The binder in this study covers a largely hydrophobic face of its target, a Saposin B-type domain-containing protein from a Bacilli bacterium. Saposin-type domains are small folds built almost entirely from helices, and here the covered surface consists of two helical stretches and the short loop between them. Leucines and isoleucines make up most of its middle, with several arginines, an aspartate and an asparagine around them. Both the structures and the binding outcomes described below were computed from predicted complexes; none was measured in the laboratory.

Target sequence: MVVENALHQDCIDYLHDLNQICLECIDFSLSSLDLRLRGQLIRLLNECSNYTIFLAQAFINNSPYLKDFTSLCTKVIEDTKTECAKFSDEKTALTGQVCEETLDIIYEFLENN

Starting binder, a 73-residue minibinder: MSRELRQLIYEFVINVVFRNDFSDEQMEQMRLFLIRLQKGEDIEKAERKADRLAERIANGEVDEFFEEEFANQ

Backbone model:
């Protein structure tokens, strides 16, 4: 078994948490009174959920392309955070917070690799 | 909600709901319909309901669809 450093495991854990809350935020948004306004948010949440689970798998497998995959995913997570900020409900605000926390840890990964 | 059901509802919302101009009342009825789909557990039934609504929207019959859907509880 390859022993991952603490930063590597933190990235995996945050990415799984972000994947989960993105899916929860989609479900919340689909039943919201302001559904008409959530088209871009829903599209970004869907992409973010797909990329975060993919990137978590890449960390688990110690992909030789991990740095490139991580860099690409920062753009999707940043855009998702920015879109979340346009809404005031608790679920969407929490999703944006998890985006920010995940970005903090994956930027730390990129700085050290 | 199952991953398959979420994907079905997501695709319907992106490709049908957001590609049409609905009144505020129609959007509220749409929201209630989507909640019904989300609470259903039979993905084939959800797909058939979504397909029927998409057809009725294309035919200009969205108000009639919602009247039937919500009156026949």

On the target, the site ran from L23 to N46, with S32 and L33 in the loop. The starting binder met it mainly with two helices. On the first, R6 packed against L23 and I26 and formed a salt bridge with D27, I9 and V13 lay on L30, Y10 on I42 and N46, I14 on R43, and F18 on L35, R36 and G39. In the following loop, the backbones of F22 and S23 hydrogen-bonded to R36. On the second helix, D24 formed a salt bridge with R36, M27 packed on L35 and R36, I35 packed on S31, and R31 covered S31, S32 and L33 while its side chain hydrogen-bonded to the backbone of S31. M1, ahead of the first helix, rested on D27. Each round below changed one or more binder residues and was compared with the running best.

The first round combined the mutations R3->Q, R6->H, Y10->E and F22->D. Together they were expected to hurt binding badly, and the starting design was kept. R3 had no steady contact to lose, but R6, Y10 and F22 all touched the target. The variant's predicted complex was too uncertain for its new contacts to be read. One plausible factor is that two of the mutations placed acids where an aromatic side chain had been, although the four changes cannot be separated.

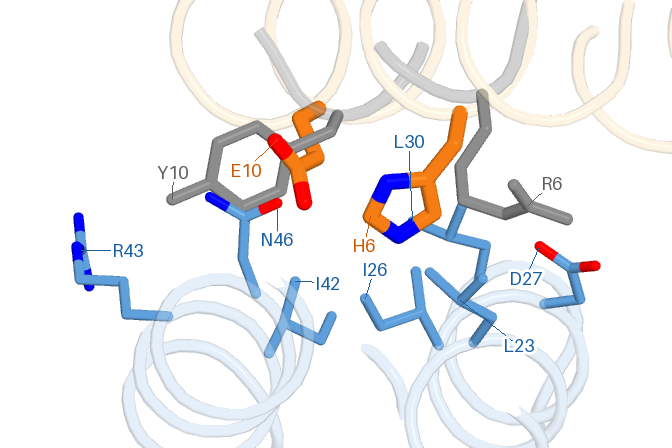
Close-up of R6->H and Y10->E on the binder, laid onto the earlier design's pose, with the old side chains in gray, the new ones in orange and target residues L23, I26, D27, L30, I42, R43 and N46 in blue. Each close-up shows one of several predicted models, with close polar atoms joined by dashes; the text counts only contacts that most of the models share.

The second round paired F18->D with I35->L. The variant was a poorer predicted binder, so the starting design remained the running best. F18 had packed on the target's L35, R36 and G39; D18 gave up that packing and formed a salt bridge with R43 instead. L35 of the binder made only slight contact with the target's S31, and the neighboring M27 lost its contact with the target's L35. The new charge pair probably did not repay the lost hydrophobic contact, though I35->L may have contributed.

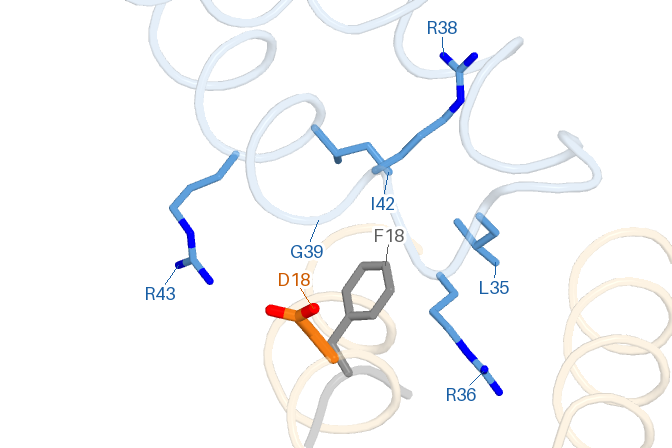
Close-up of F18->D on the binder, with target residues L35, R36, R38, G39, I42 and R43.

Next came M1->H together with F22->E. This pair was far inferior by the score and was not carried forward. In the running best, M1 packed on D27 and the backbone of F22 hydrogen-bonded to R36. No dependable placement was predicted for the variant, so the contacts do not show which mutation mattered or why.

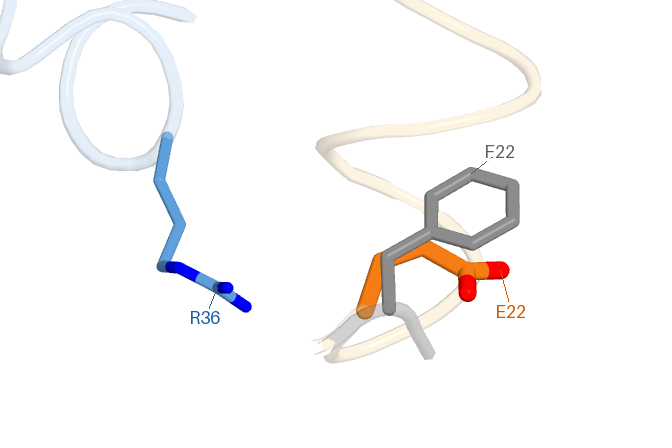
Close-up of F22->E on the binder, laid onto the earlier design's pose, with target residue R36.

The fourth round tested R6->Y and E28->F. It was predicted to diminish binding strongly, leaving the running best unchanged. R6 had both packed on L23 and I26 and paired its positive charge with D27, whereas E28 had only grazed L33. Tyrosine is aromatic but uncharged, so it could not have replaced the salt bridge, which may be part of the reason. The variant's binding pose was unreliable, and E28->F cannot be excluded as a cause.

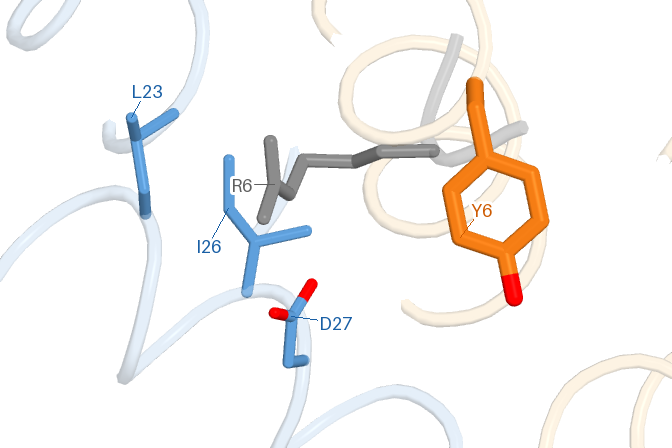
Close-up of R6->Y on the binder, laid onto the earlier design's pose, with target residues L23, I26 and D27.

A single mutation followed, I9->V. It was a poorer predicted binder than the running best, which therefore stood. Valine still packed on L30, just as isoleucine had, so the list of contacts alone does not account for the drop. Valine is the smaller of the two, and it may have filled the space against L30 less well.

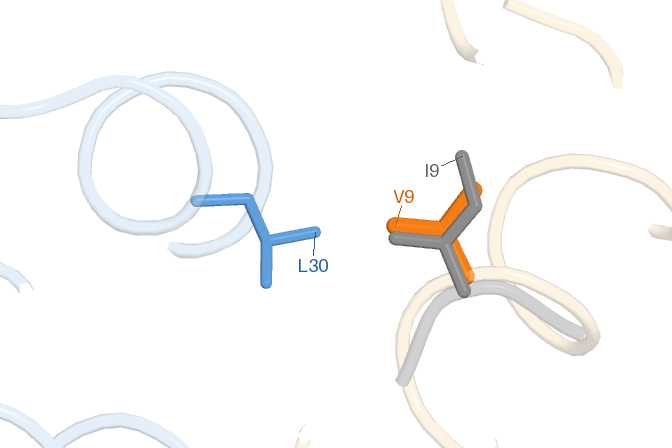
Close-up of I9->V on the binder, with target residue L30.

In the sixth round, I14->M was made alone. It was predicted to boost binding and became the new running best. Isoleucine had packed on R43 only; methionine packed on both I42 and R43. Its longer, flexible, hydrophobic side chain probably allowed it to reach the second residue.

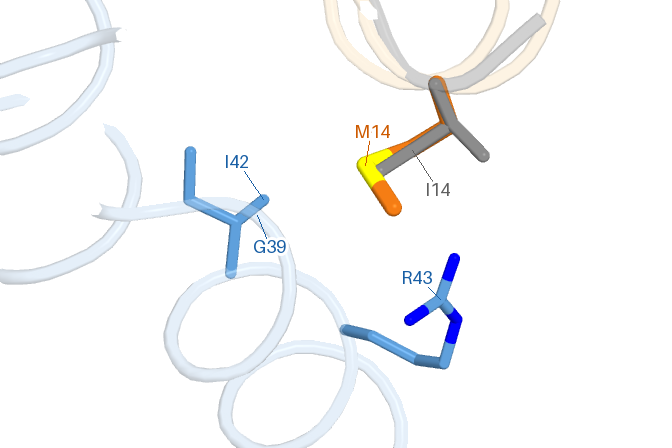
Close-up of I14->M on the binder, with target residues G39, I42 and R43.

The seventh round returned to position 18 with F18->S, now beside M14. The mutation was expected to hurt binding greatly and was dropped. S18 had no steady contact with the target, in place of packing on L35, R36 and G39. The loss spread: M14 gave up R43 and touched G39, M27 lost L35, and R31 lost its hydrogen bond to the backbone of S31. A small, polar serine probably could not fill the space left by the phenylalanine.

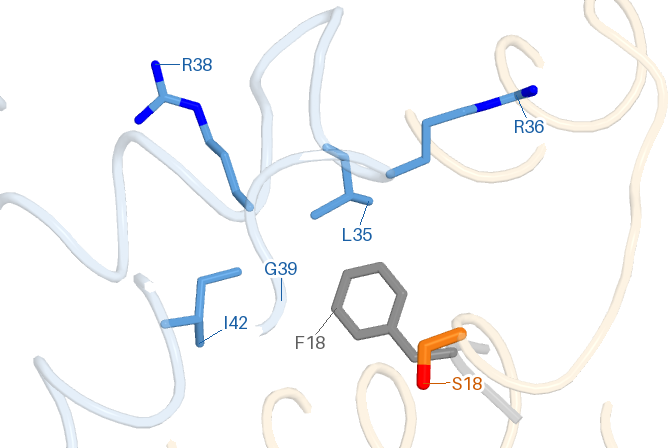
Close-up of F18->S on the binder, with target residues L35, R36, R38, G39 and I42.

Round eight combined F22->L in the loop with M30->V on the second helix. The pair was superior by the score and was carried forward. The backbone of residue 22 kept its hydrogen bond to R36, and residue 30 had no steady target contact before or after. The contacts therefore do not explain the gain, and it cannot be assigned to either mutation.

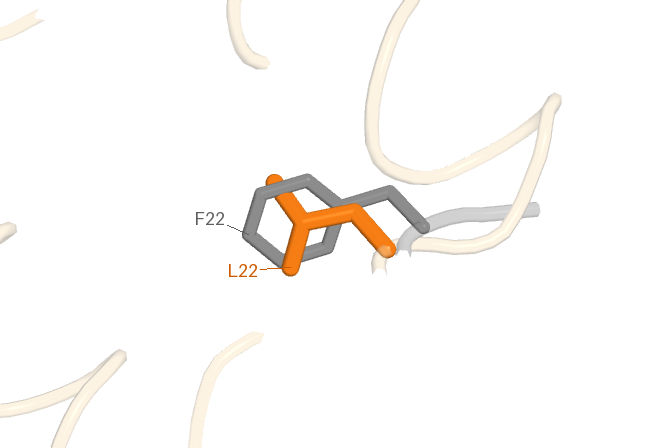
Close-up of F22->L on the binder, where no target residue lies close enough to be drawn.

In the ninth round, M1->R was joined with R6->F. The variant was a much poorer predicted binder, and the running best was retained. F6 still packed on L23 and I26, but the salt bridge with D27 was gone, and R1 no longer made the steady contact with D27 that M1 had made. The likeliest reading is that hydrophobic contact at position 6 did not make up for the lost charge pair, although M1->R also took part.

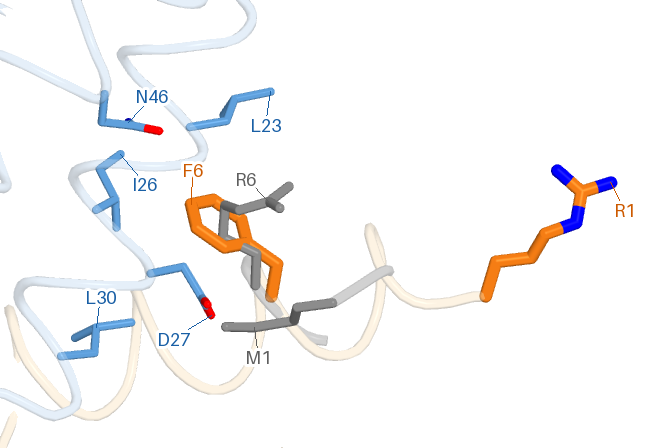
Close-up of R6->F and M1->R on the binder, with target residues L23, I26, D27, L30 and N46.

F18->A was then tested alone. It was predicted to weaken binding severely, and the running best stayed in place. The phenylalanine had covered L35, R36 and G39. With alanine, the predicted pose was too uncertain to interpret in detail, but a single methyl group offers far less hydrophobic surface than an aromatic ring, which probably mattered.

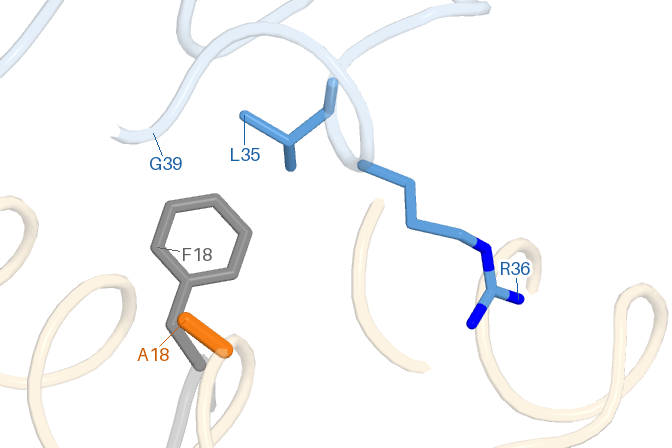
Close-up of F18->A on the binder, with target residues L35, R36 and G39.

Four mutations made up the eleventh round: I9->D, Y10->L, F18->L and M27->W. The combination was far inferior by the score and was discarded. All four positions had packed on the target, at L30, at I42 and N46, at L35, R36 and G39, and at L35 and R36 respectively. The complex could not be placed with confidence. An acid facing L30 is a likely contributor, but the effects of the other three remain unresolved.

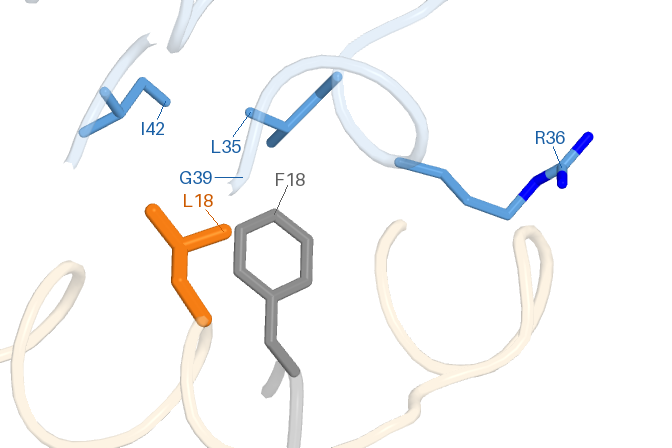
Close-up of F18->L on the binder, with target residues L35, R36, G39 and I42.

The next round paired M14->L with Q38->N. It was expected to hurt binding badly, so M14 and Q38 were kept. L14 still packed on R43 but lost I42, N38 lost the slight contact that Q38 had made with L30, and M27 no longer packed on L35. Leucine is shorter than methionine, which may explain the lost reach to I42; the share of Q38->N is unknown.

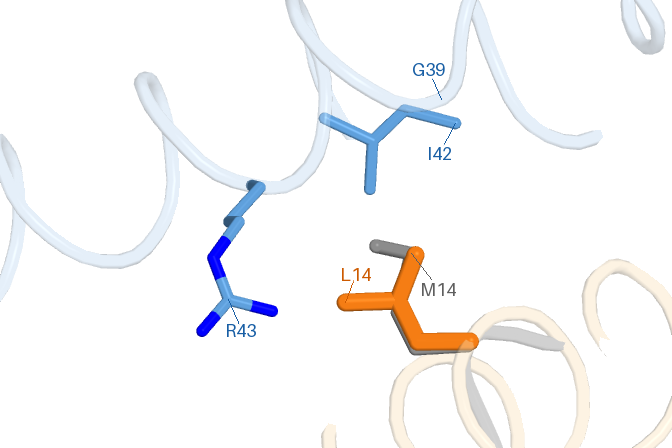
Close-up of M14->L on the binder, with target residues G39, I42 and R43.

Round thirteen moved away from the interface with A50->M on the third helix. Predicted binding was essentially unchanged, and the running best was left as it was. Neither side chain had a steady contact with the target, which fits the flat result.

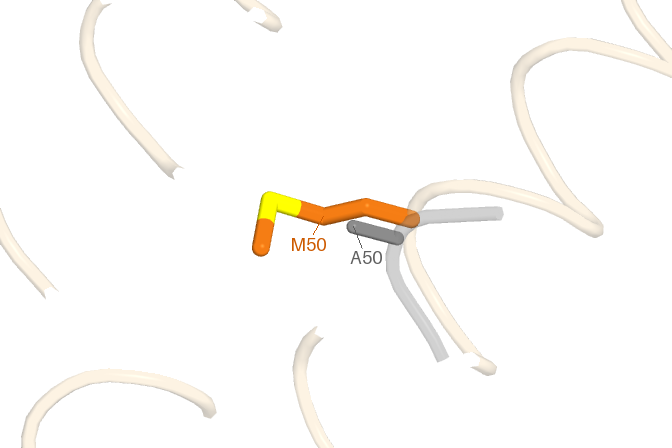
Close-up of A50->M on the binder, where no target residue lies close enough to be drawn.

The fourteenth round joined M14->L, D24->Q, M27->Q and Q38->I. The result was a far poorer predicted binder, and none of the four was kept. M14 had packed on I42 and R43, D24 had formed a salt bridge with R36, M27 had packed on L35 and R36, and Q38 had lightly touched L30. The new contacts could not be read reliably. Glutamine carries no charge, so D24->Q would have removed the salt bridge, a possible but unproven part of the loss.

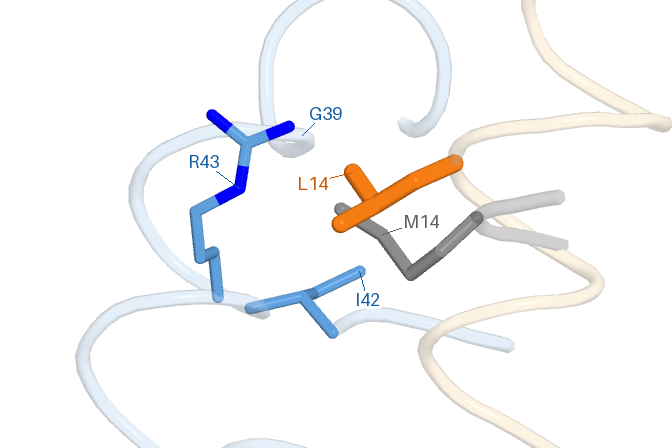
Close-up of M14->L on the binder, with target residues G39, I42 and R43.

In the loop, S23->T was tried alone. It made no appreciable difference to predicted binding, and S23 was kept. The hydrogen bond to R36 came from the backbone of residue 23 and persisted with threonine, which is consistent with the side chain mattering little here.

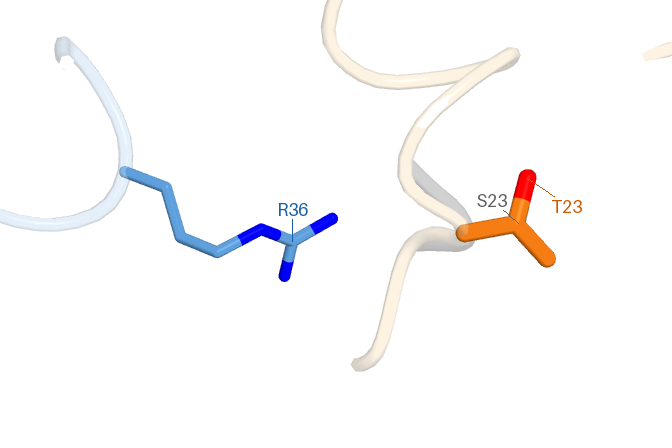
Close-up of S23->T on the binder, with target residue R36.

The sixteenth round brought together I9->T, Y10->H, M14->Q and M27->L. It was predicted to diminish binding strongly, and the running best was unchanged. These residues had covered L30, I42, N46, R43, L35 and R36 between them. No trustworthy pose emerged for the variant. Three of the mutations introduced more polar side chains, which may have weakened the hydrophobic contact as a group, but no single one can be blamed.

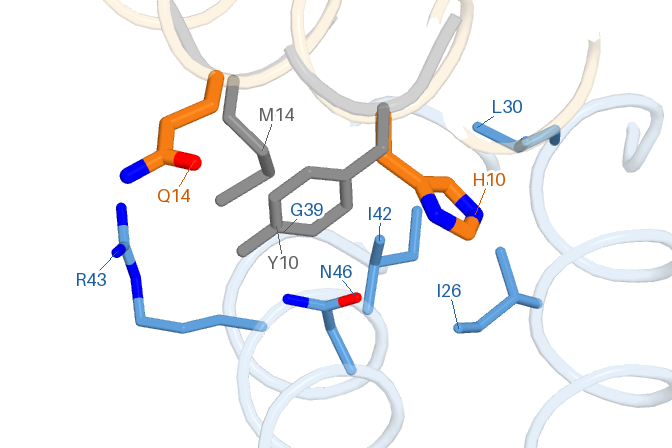
Close-up of Y10->H and M14->Q on the binder, laid onto the earlier design's pose, with target residues I26, L30, G39, I42, R43 and N46.

Round seventeen combined Y10->V, M14->Q, Q38->M and E67->A. The variant was a better predicted binder and replaced the running best. V10 kept the packing on I42 and N46. Q14 gave up I42 but still packed on R43, and its side chain gained hydrogen bonds to R43 and to the backbone of G39. M38 packed on L30, which Q38 had only brushed, while residue 67 had no steady contact in either form. The new hydrogen bonds and the added hydrophobic contact both plausibly helped, but the gain belongs to the set.

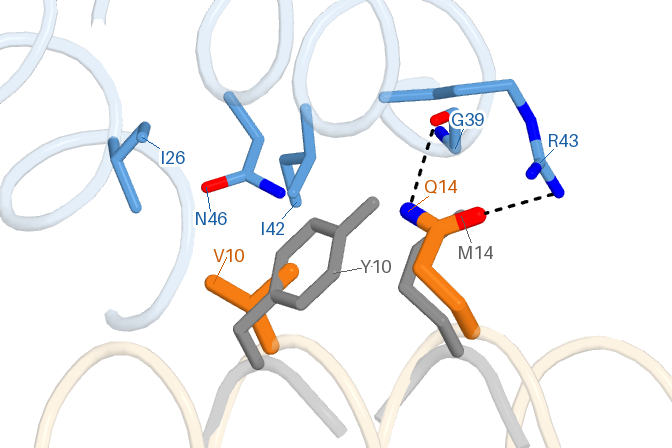
Close-up of M14->Q and Y10->V on the binder, with target residues I26, G39, I42, R43 and N46.

No further round followed, so this variant was the overall best. It carried Y10->V, M14->Q (isoleucine in the starting design), F22->L, M30->V, Q38->M and E67->A, and it was predicted to bind far better than the starting design.

Final binder: MSRELRQLIVEFVQNVVFRNDLSDEQMEQVRLFLIRLMKGEDIEKAERKADRLAERIANGEVDEFFAEEFANQ

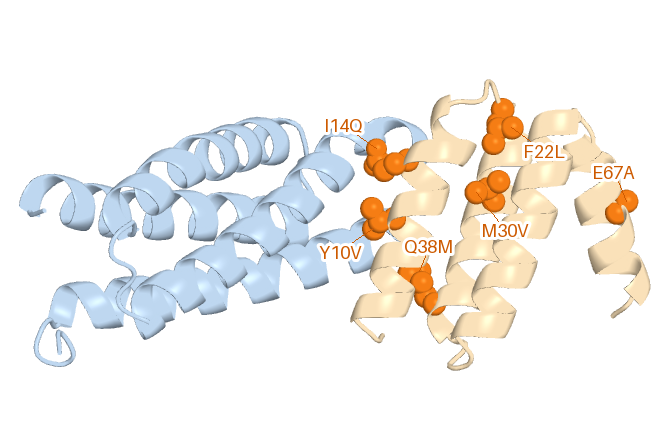
The whole final complex, with the target in pale blue, the binder in pale orange and the side chains that differ from the starting design as orange spheres.

Taken together, the predictions favor a binder that keeps a large aromatic side chain at position 18, against L35, R36 and G39. Serine and alanine each cost a great deal there on their own, and aspartate and leucine appeared only in combinations that also lost. Position 9, over L30, favors isoleucine: valine alone was worse, and the aspartate and threonine variants fell far behind in mixed company.

At position 6, the predictions favor arginine, which combines packing on L23 and I26 with a positive charge facing D27. Histidine, tyrosine and phenylalanine all came with large losses, though never alone. D24 offers the matching negative charge to R36, and it is best kept, with the caution that its only replacement was tested among three other mutations. The same caution applies to M27, on L35 and R36, whose replacements all sat in losing combinations.

Other positions allow more choice. Position 14, near G39, I42 and R43, suits a long side chain: methionine improved on isoleucine by itself, and glutamine belonged to the best set, yet it also appeared in a losing one, so its value may depend on its neighbors. Leucine there came only with losses, never alone. Valine at position 10 and methionine at position 38 are supported as parts of the best set, as contacts to I42 and N46 and to L30. At position 22, leucine was part of a gain, whereas the two acids were part of large losses; the backbone bond to R36 is the contact to preserve. S23->T and A50->M changed little. Above all, the predictions advise against shrinking F18 and, more tentatively, against placing acids among the hydrophobic contacts or giving up the charge pairs with D27 and R36.